A binder at this site has to cover a chemically mixed surface, where greasy side chains lie among charged groups, histidines and exposed loop backbone. Burying the greasy parts is favorable, but any polar group that loses its water needs a new partner. The target is a GrpB family protein from Alteromonadales, and the binder is a helical miniprotein of 88 residues.

Target sequence: MARSIVVIDHQMSWHQAFKVEKAQLLTALGECVVSLEHIGSTSVPGLAAKPIIDMLLEVDSLAALDAQAEQLRALGYVARGENGISGRRYFCKSEETKSEETKSEEDKSDEGKRDEYKAGPQRTHHLHAFQRGSQQLIAHRVFRDYLIAHPELVNQYGQLKRQAASECEHDSRRYMALKEDFIRQNLVLAMKWYAQI

Starting binder: SEEEEEKRKKELKEFWEKIKKMNPEEFEKFMEEQFRNVLYDGAGNLAMILAEAGNLIKEEAEKGDEKFKEFYKIYMELSILYQIIPNF

Predicted structure:
């Protein structure tokens, strides 16, 4: 099922949205957290993006994070486990899950009658957790920092993403495929750039 | 479901036996296809198999198996690429 693909100009409010969510997550997860950073397209000034706040959570222990499942659920996060990525814990939050605490089991039964045509609620936050020192954690930081350091590339990529969004017919897989070559090429360059500093 | 779990276990075993027979070039091509299928085709059962396989590859590499050390390097590079694509 496809979600709507909307790419908009960079919003200065995205960083504020990250800071608000970070404060809630730090309170809820406390001792688990080594670091919590803004990543993904919304973390790059000037980059057009889908308005989804991607976050990178560094922990000392994935098992300790697993024990905090109720704290994350209380904030509206749905746990997806590794979701295809060995060594990751993945959580997503959507508009409807933001009020999950206030929705009783009885309210959830009413939600089961909602129109299935709706492909599920719009995502607002993605949380990607890795153990300290993981290669995946480092790569997300490096790619973000590489884009931040290359504003002319950011402008070019933003144009590519807008074109992909217009061509993908709201098919998320097609959207990602249209930008794959850019990501593949520039991830190699970013890692080389990182190795030189 | 119990039937889905048994199917996944069988598929993981078949997957594992296949990759054990590969050289690094074969492994890279095969694994890239699998990551692409998960990302572009939404194959949720395959996603679980890939994560489980990644953990098994890591275990074999940590035991000192030189082929699986190379496999783990390849797995991680592909895993990173296919994580960056949807996040940026």
């Amino acid at each position: 099922m496809a979600r709507s693909i909307v790419v908009i100009d960079h919003q200065m409010s995205w960083h504020q949205a990250f800071k608000v969510e970070k404060a809630q997550l730090l309170t809820a997860l406390g001792e688990c957290v080594v670091s919590l950073e803004h990543i993904g397209s919304t973390s790059v000034p000037g980059l057009a993006a889908k308005p989804i706040i991607d976050m990178l959570l560094e922990v000392d222990s994935l098992a300790a994070l697993d024990a905090q499942a109720e704290q994350l659920r209380a904030l509206g996060y749905v746990a997806r486990g590794e979701n295809g990525i060995s060594g990751r814990r993945y959580f997503c939050k959507s508009e409807e899950t933001k009020s999950e605490e206030t929705k009783s089991e009885e309210d959830k039964s009413d939600e089961g009658k909602r129109d299935e045509y709706k492909a599920g609620p719009q995502r607002t936050h993605h949380l990607h957790a890795f153990q300290r020192g993981s290669q995946q954690l480092i790569a997300h930081r490096v790619f973000r920092d590489y884009l931040i350091a290359h504003p002319e590339l950011v402008n070019q990529y933003g144009q590519l993403k807008r074109q992909a969004a217009s061509e993908c017919e709201h098919d998320s897989r097609r959207y990602m495929a249209l930008k794959e070559d850019f990501i593949r090429q520039n991830l190699v360059l970013a890692m080389k750039w990182y190795a030189q500093i | 479901s119990e039937e889905e779990e048994e199917k996944r276990k069988k598929e993981l075993k078949e997957f594992w036996e296949k990759i054990k027979k590969m050289n690094p070039e074969e492994f890279e091509k095969f694994m890239e296809e699998q990551f692409r299928n998960v990302l572009y085709d939404g194959a949720g059962n395959l996603a679980m198999i890939l994560a489980e396989a990644g953990n098994l590859i890591k275990e074999e590499a940590e035991k000192g198996d030189e082929k699986f050390k190379e496999f783990y390097k390849i797995y991680m590079e592909l895993s990173i690429l296919y994580q960056i694509i949807p996040n940026f």

All structures and effects here are computed rather than measured, and each outcome comes from comparing predicted interfaces. Every design is built on the best one so far, called the reference, which is initially the starting binder. Swaps are always in the binder, and the residues they touch are the target's.

The first design changes phenylalanine 35 to glutamine, tyrosine 40 to phenylalanine and isoleucine 84 to valine. The binder's Phe35 grazes the target's Gly84 and Ile85, its Tyr40 lies along Arg173, Met176, Ala177 and Glu180, and its Ile84 meets His140, Phe143, Ile183 and Leu187. Together the swaps are expected to reduce affinity. The glutamine finds no lasting partner, the phenylalanine keeps only Arg173 and Met176, and the valine only Phe143 and Ile183. Thinner packing may be responsible, but no single swap can be blamed.

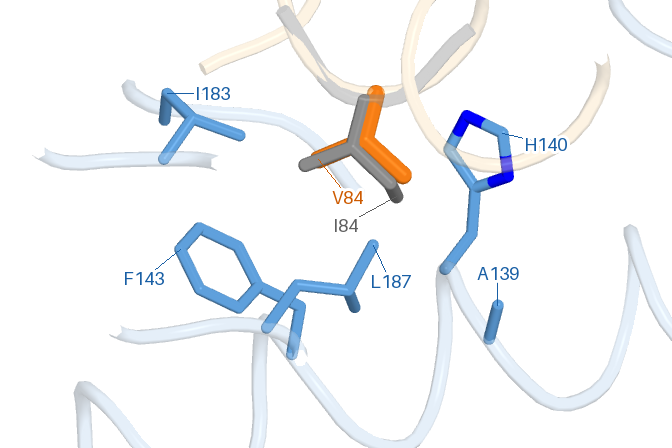
Isoleucine 84 to valine near the target's His140, Phe143, Ile183 and Leu187, with the old side chain gray, the new one orange and target residues blue. Dashes in these pictures mark polar contacts in a single prediction; the text counts only contacts that most of the models share.

Next come tyrosine 40 to glutamine, leucine 81 to tryptophan and isoleucine 84 to methionine. The leucine rests against the target's Ile183, Arg184 and Leu187, beside the isoleucine's patch. Predicted affinity stays about level, so the reference stands. The glutamine touches only Arg173, the tryptophan trades Leu187 for Glu180, and the methionine trades Ile183 for Ala139. This surface seems to accept more than one arrangement of hydrophobic groups.

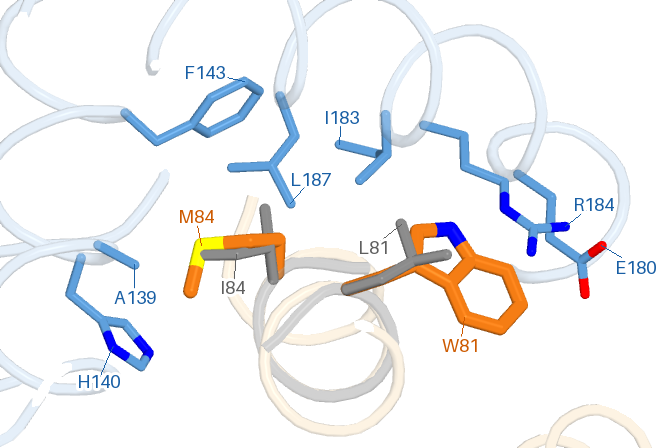
Isoleucine 84 to methionine and leucine 81 to tryptophan, with the target's His140, Phe143, Glu180, Ile183 and Leu187.

Another design combines leucine 50 to methionine, glutamine 83 to tyrosine and phenylalanine 88 to aspartate. The leucine brushes the target's Gly84, and the glutamine contacts Ile85, Gln136 and His140. The terminal phenylalanine sits against Gly40, Phe143, Arg144 and Leu147, with backbone hydrogen bonds to Ser41, Tyr157 and Lys161. Little change in affinity is expected. The methionine remains peripheral, while the tyrosine also reaches Arg88, His128 and Phe130. The aspartate loses Arg144 and Leu147 but hydrogen-bonds to Ser41 and His140. The backbone bonds survive, which may explain why so drastic a swap is tolerated.

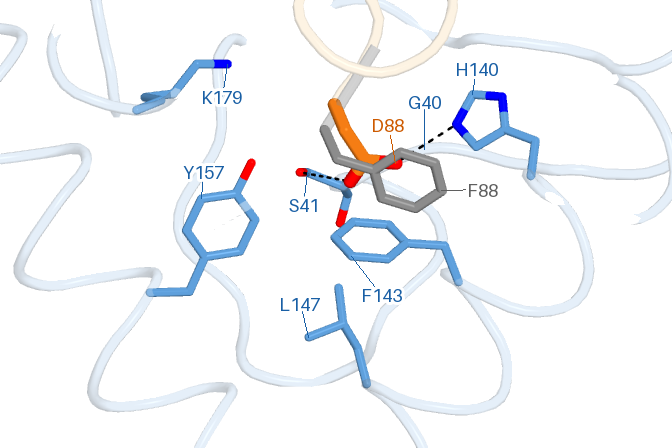
Phenylalanine 88 to aspartate among the target's Gly40, Ser41, His140, Phe143 and Leu147.

Tyrosine 40 to phenylalanine now appears alone, removing the hydroxyl from a residue that hydrogen-bonds to the target's Glu180. Affinity is expected to hold steady. The ring stays against Arg173 and Met176 but leaves Ala177 and Glu180. The hydrogen bond therefore seems dispensable, perhaps because water serves the glutamate equally well.

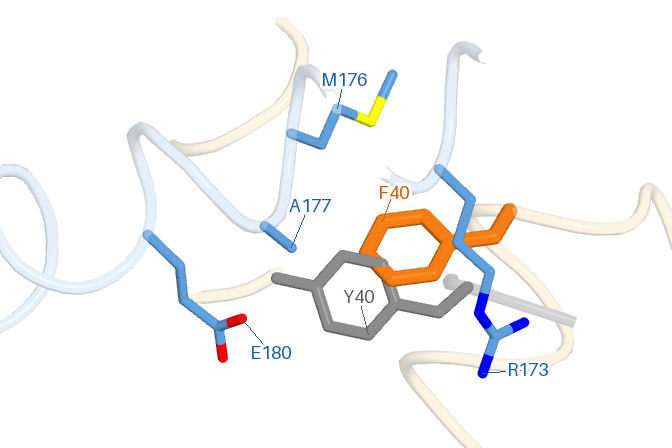
Tyrosine 40 to phenylalanine beside the target's Arg173, Met176, Ala177 and Glu180.

The following design swaps arginine 36 to lysine, serine 79 to tyrosine and leucine 81 to tyrosine. The arginine forms a salt bridge with the target's Glu180, the serine skims Ile85, and the leucine covers Ile183, Arg184 and Leu187. This combination is expected to reduce affinity. The lysine keeps the charge but loses the bridge. The binder's Tyr79 hydrogen-bonds to Gln136 and the Ser86 backbone, and its Tyr81 bonds to the Glu180 backbone while leaving Leu187. The new bonds apparently do not repay the lost bridge and packing.

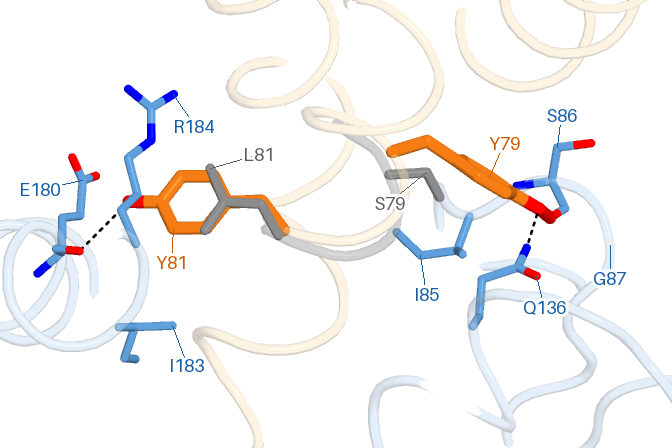
Leucine 81 to tyrosine and serine 79 to tyrosine, with the target's Ile85, Ser86, Gln136, Glu180 and Arg184.

Methionine 76 to glutamine is then paired with isoleucine 85 to leucine and phenylalanine 88 to histidine. The methionine leans on the target's Gln135 and Gln136, the isoleucine on Met176, Glu180 and Ile183, and the phenylalanine on the site around Phe143. The expected result is reduced affinity. The glutamine hardly reaches Gln135, the leucine keeps the old partners, and the histidine loses Arg144 and Leu147 while gaining other neighbors. The aspartate design lost those same contacts at no net cost, so the cause may lie at another position.

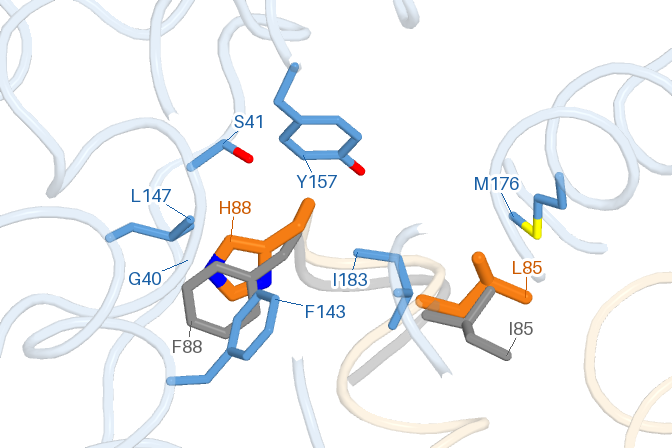
Phenylalanine 88 to histidine and isoleucine 85 to leucine, near the target's Ser41, Phe143, Tyr157, Met176 and Ile183.

Consider leucine 81 to isoleucine, glutamine 83 to glutamate and phenylalanine 88 to tyrosine. The old residues touch patches around the target's Ile183, His140 and Phe143, respectively. These swaps are expected to leave affinity much as it was. The isoleucine retains only Arg184, whereas the glutamate gains a salt bridge with Arg88 and hydrogen bonds to His128 and His140. The tyrosine preserves the ring's packing and bonds to the Gly40 backbone. Gains and losses may cancel, especially since burying a charge is costly.

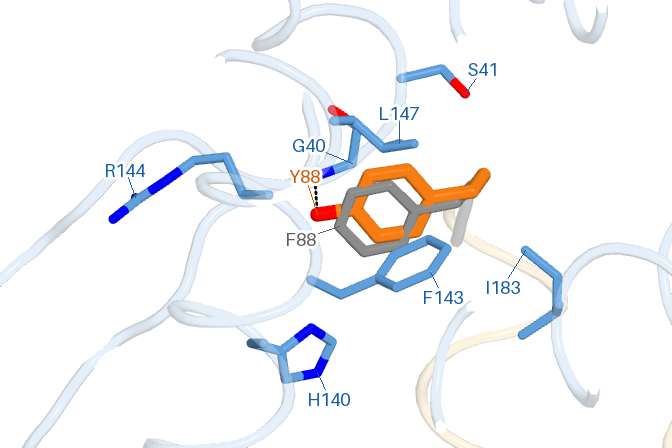
Phenylalanine 88 to tyrosine, with the target's Gly40, Ser41, Phe143, Arg144 and Leu147.

Glycine 42 to lysine alters a binder loop residue that only grazes the target's Arg173. No real shift in affinity is predicted. The lysine ends up near the like-charged Arg123, where solvent probably softens the repulsion.

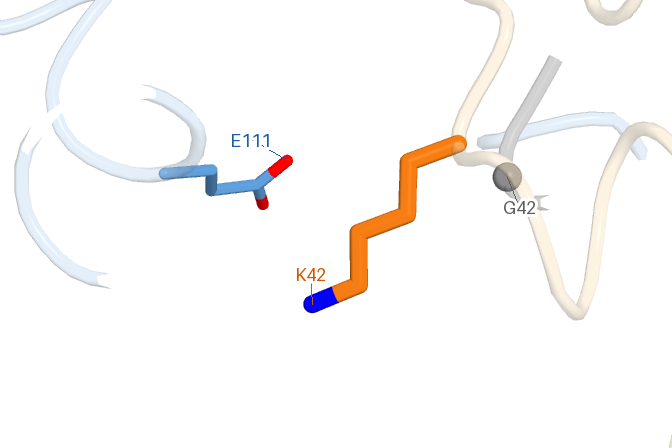
Glycine 42 to lysine, shown with the target's Glu111.

Glutamine 83 to methionine replaces the amide lying against the target's Ile85, Gln136 and His140. The swap is expected to enhance affinity, and this design becomes the reference. The methionine keeps Ile85 and His140, leaves Gln136, and reaches His128 and Phe130. A flexible, nonpolar chain plausibly fits among these rings without the cost of burying a polar tip. Tyrosine and glutamate also reached them, but brought polar groups and came with other swaps. Elsewhere, the binder's Ala47 and Tyr75 gain hydrogen bonds to the backbone of the target's loop at Gly84 and Ser86.

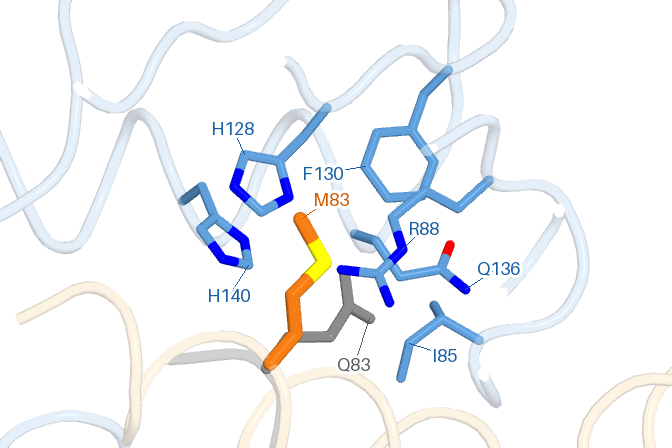
Glutamine 83 to methionine among the target's Ile85, His128, Phe130, Gln136 and His140.

With the binder's Met83 in place, a design adds tyrosine 40 to histidine, asparagine 55 to aspartate and isoleucine 84 to glutamine. The tyrosine lies by the target's Arg173 and Met176, the asparagine hydrogen-bonds to Glu82 and Ser86, and the isoleucine covers the patch around Phe143 and Ile183. Affinity is expected to fall. The histidine keeps only Arg173, and the aspartate, though still bonded to Ser86, puts negative charge beside Glu82. The glutamine bonds to the Ala139 backbone but leaves Phe143 and Ile183. Charge repulsion and a polar group on a greasy patch are both plausible causes.

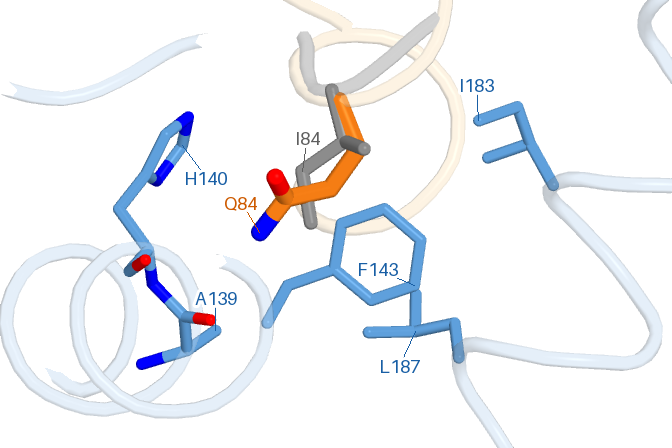
Isoleucine 84 to glutamine, with the target's Ala139, His140, Phe143, Ile183 and Leu187.

Arginine 36 to tyrosine, glycine 54 to lysine and isoleucine 85 to valine follow. The arginine pairs with the target's Glu180, the glycine skims Ser86, and the isoleucine contacts Glu180 and Ile183. This set is expected to reduce affinity. The tyrosine substitutes a hydrogen bond for the salt bridge, the lysine gains nothing, and the valine trades Glu180 for Met176. The binder's Ala47 and Ala51 also lose contacts with the target loop from Glu82 to Gly84. Either the missing bridge or this loosened loop could account for the drop.

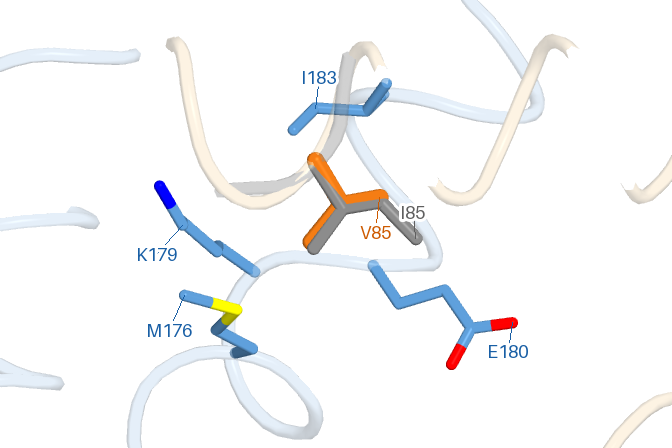
Isoleucine 85 to valine near the target's Met176, Lys179, Glu180 and Ile183.

Glycine 44 to proline changes a residue at the start of the binder's third helix that has no persistent target partner. Expected affinity is essentially unchanged. The proline has no partner either, and helix starts often accommodate its ring.

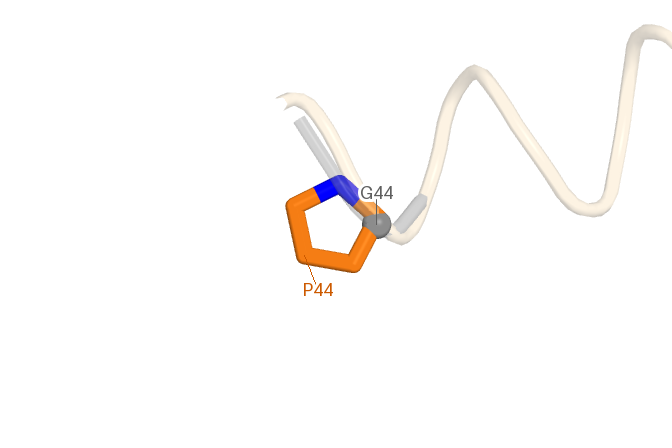
Glycine 44 to proline, with no target residue close enough to draw.

The next design makes isoleucine 84 to alanine, proline 86 to alanine and asparagine 87 to serine. The isoleucine touches the target's Ala139, His140, Phe143, Ile183 and Leu187, and the proline brushes Met176. The asparagine contacts Asp54 and hydrogen-bonds to His128, His140 and the Ser41 backbone. The trio is expected to enhance affinity, and all three swaps enter the reference. The binder's Ala84 only skims its patch, its Ala86 has no lasting partner, and its Ser87 keeps Asp54 and Ser41 but loses the histidine bonds. The contacts do not explain the gain. Smaller side chains and removal of a helical proline might ease strain, but none of these swaps is tested alone.

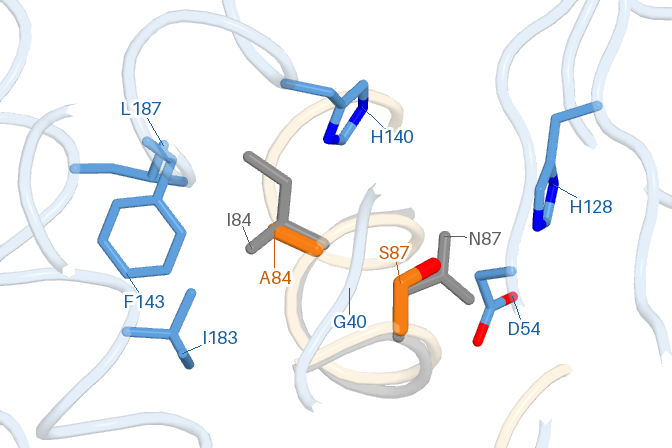
Asparagine 87 to serine and isoleucine 84 to alanine, with the target's Asp54, His128, His140, Phe143 and Ile183.

Alanine 43 to aspartate, glycine 44 to proline and serine 79 to glycine come next. Only the serine has steady partners, touching the target's Ile85 and hydrogen-bonding to Gln136. The design is expected to bind about as well as the reference. The aspartate and proline stay clear of the target, and the glycine loses the hydrogen bond, which suggests that the bond contributes little.

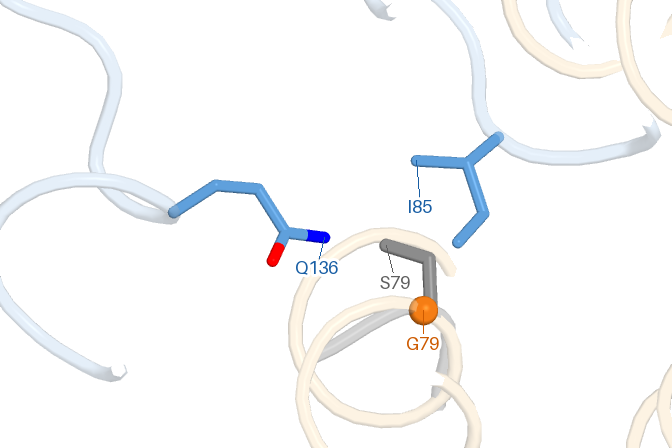
Serine 79 to glycine beside the target's Ile85 and Gln136.

Another combination is glutamate 32 to alanine, serine 79 to alanine and tyrosine 82 to arginine. The glutamate forms a salt bridge with the target's Arg184, the serine bonds to Gln136, and the tyrosine bonds to Glu180. Predicted affinity hardly moves. All three polar links disappear, and the arginine settles against Ile85, near the like-charged Arg88. Those links may be worth little, or a new contact between the binder's Ile80 and the target's Leu187 may help compensate.

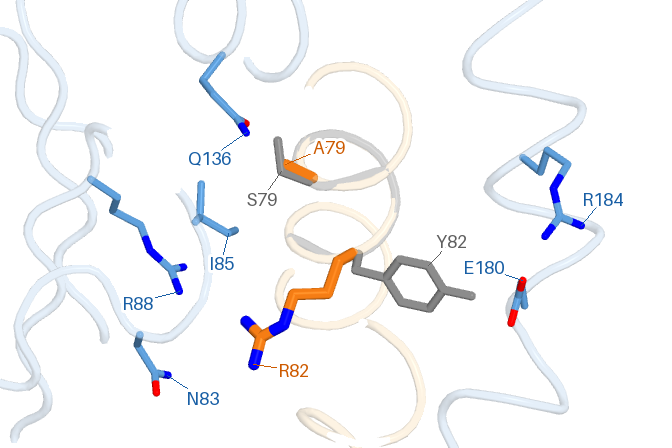
Tyrosine 82 to arginine and serine 79 to alanine, with the target's Ile85, Arg88, Gln136 and Glu180.

On its own, serine 79 to glycine removes the side chain that meets the target's Ile85 and Gln136. It is expected neither to enhance nor to reduce affinity. The glycine just grazes both residues, supporting the inference that the serine's hydrogen bond is optional.

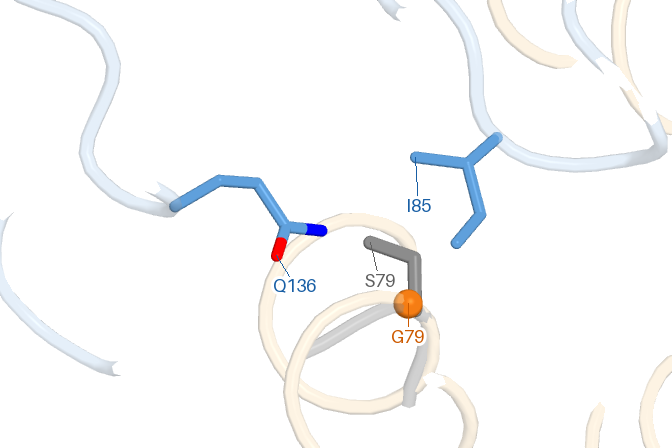
Serine 79 to glycine as a single swap, with the target's Ile85 and Gln136.

A further design has phenylalanine 35 to valine, asparagine 55 to proline and leucine 81 to phenylalanine. The old phenylalanine brushes the target's Gly84 and Ile85, the asparagine bonds to Glu82 and Ser86, and the leucine covers Ile183, Arg184 and Leu187. Reduced affinity is expected. The new phenylalanine keeps the leucine's partners and adds Glu180, but the valine loses touch and the proline makes neither hydrogen bond. The binder's Leu50 and Tyr75 also lose links to the same target loop, possibly because proline distorts the helix that faces it.

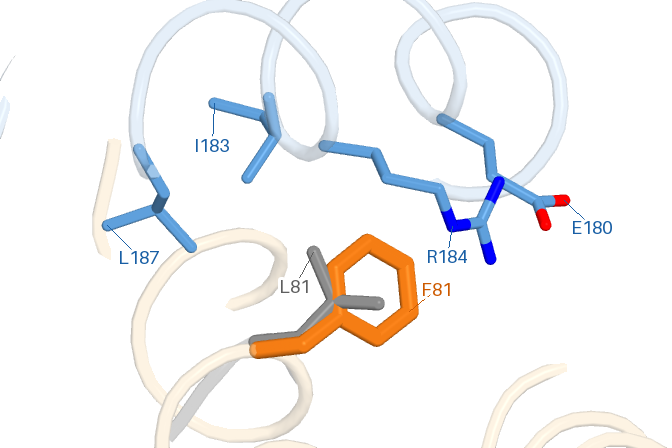
Leucine 81 to phenylalanine against the target's Glu180, Ile183, Arg184 and Leu187.

Leucine 39 to alanine shortens a residue that touched the target's Met176 in the starting binder but has no stable partner in the reference. Affinity is expected to remain similar. The alanine lightly brushes Met176, so there was probably little contact to lose.

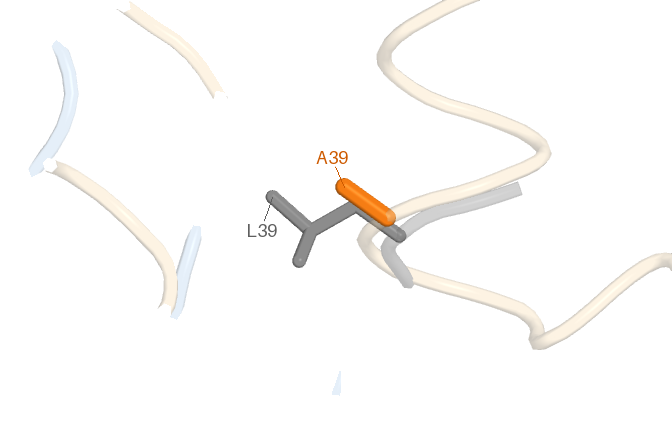
Leucine 39 to alanine, with no target residue near enough to be drawn.

The best design overall carries glutamine 83 to methionine, isoleucine 84 to alanine, proline 86 to alanine and asparagine 87 to serine. Its interface is confidently modelled, and it is expected to bind more tightly than the starting binder.

Final binder: SEEEEEKRKKELKEFWEKIKKMNPEEFEKFMEEQFRNVLYDGAGNLAMILAEAGNLIKEEAEKGDEKFKEFYKIYMELSILYMAIASF

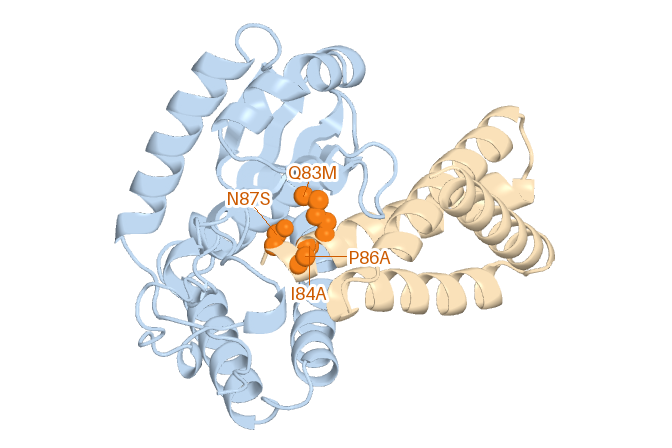
The whole final complex, with the target pale blue, the binder pale orange and side chains that differ from the start as orange spheres.

The predictions favor a binder whose C-terminal stretch carries the interface. The clearest preference is for a flexible, nonpolar methionine at binder position 83, against the target's Ile85, His128, Phe130 and His140. Alanine, alanine and serine at binder positions 84, 86 and 87 are favored as a set. The binder's Leu81 and Ile85 supply hydrophobic cover around the target's Ile183, while its residue 88 offers backbone hydrogen bonds to Ser41, Tyr157 and Lys161 and tolerates several side chains.

Farther out, the predictions favor keeping the binder's Arg36 paired with the target's Glu180, its Asn55 bonded to Glu82 and Ser86, and its Phe35 and Ile85 in place. Every design that replaces one of these fares worse, although always with other swaps present. Binder positions 39, 42 and 44 are permissive, and the hydroxyls at 40 and 79 seem optional. The changes to avoid, with the same doubt about individual blame, are negative charge beside the target's Glu82, proline within the helix facing that loop, and a polar amide on the Phe143 and Ile183 patch.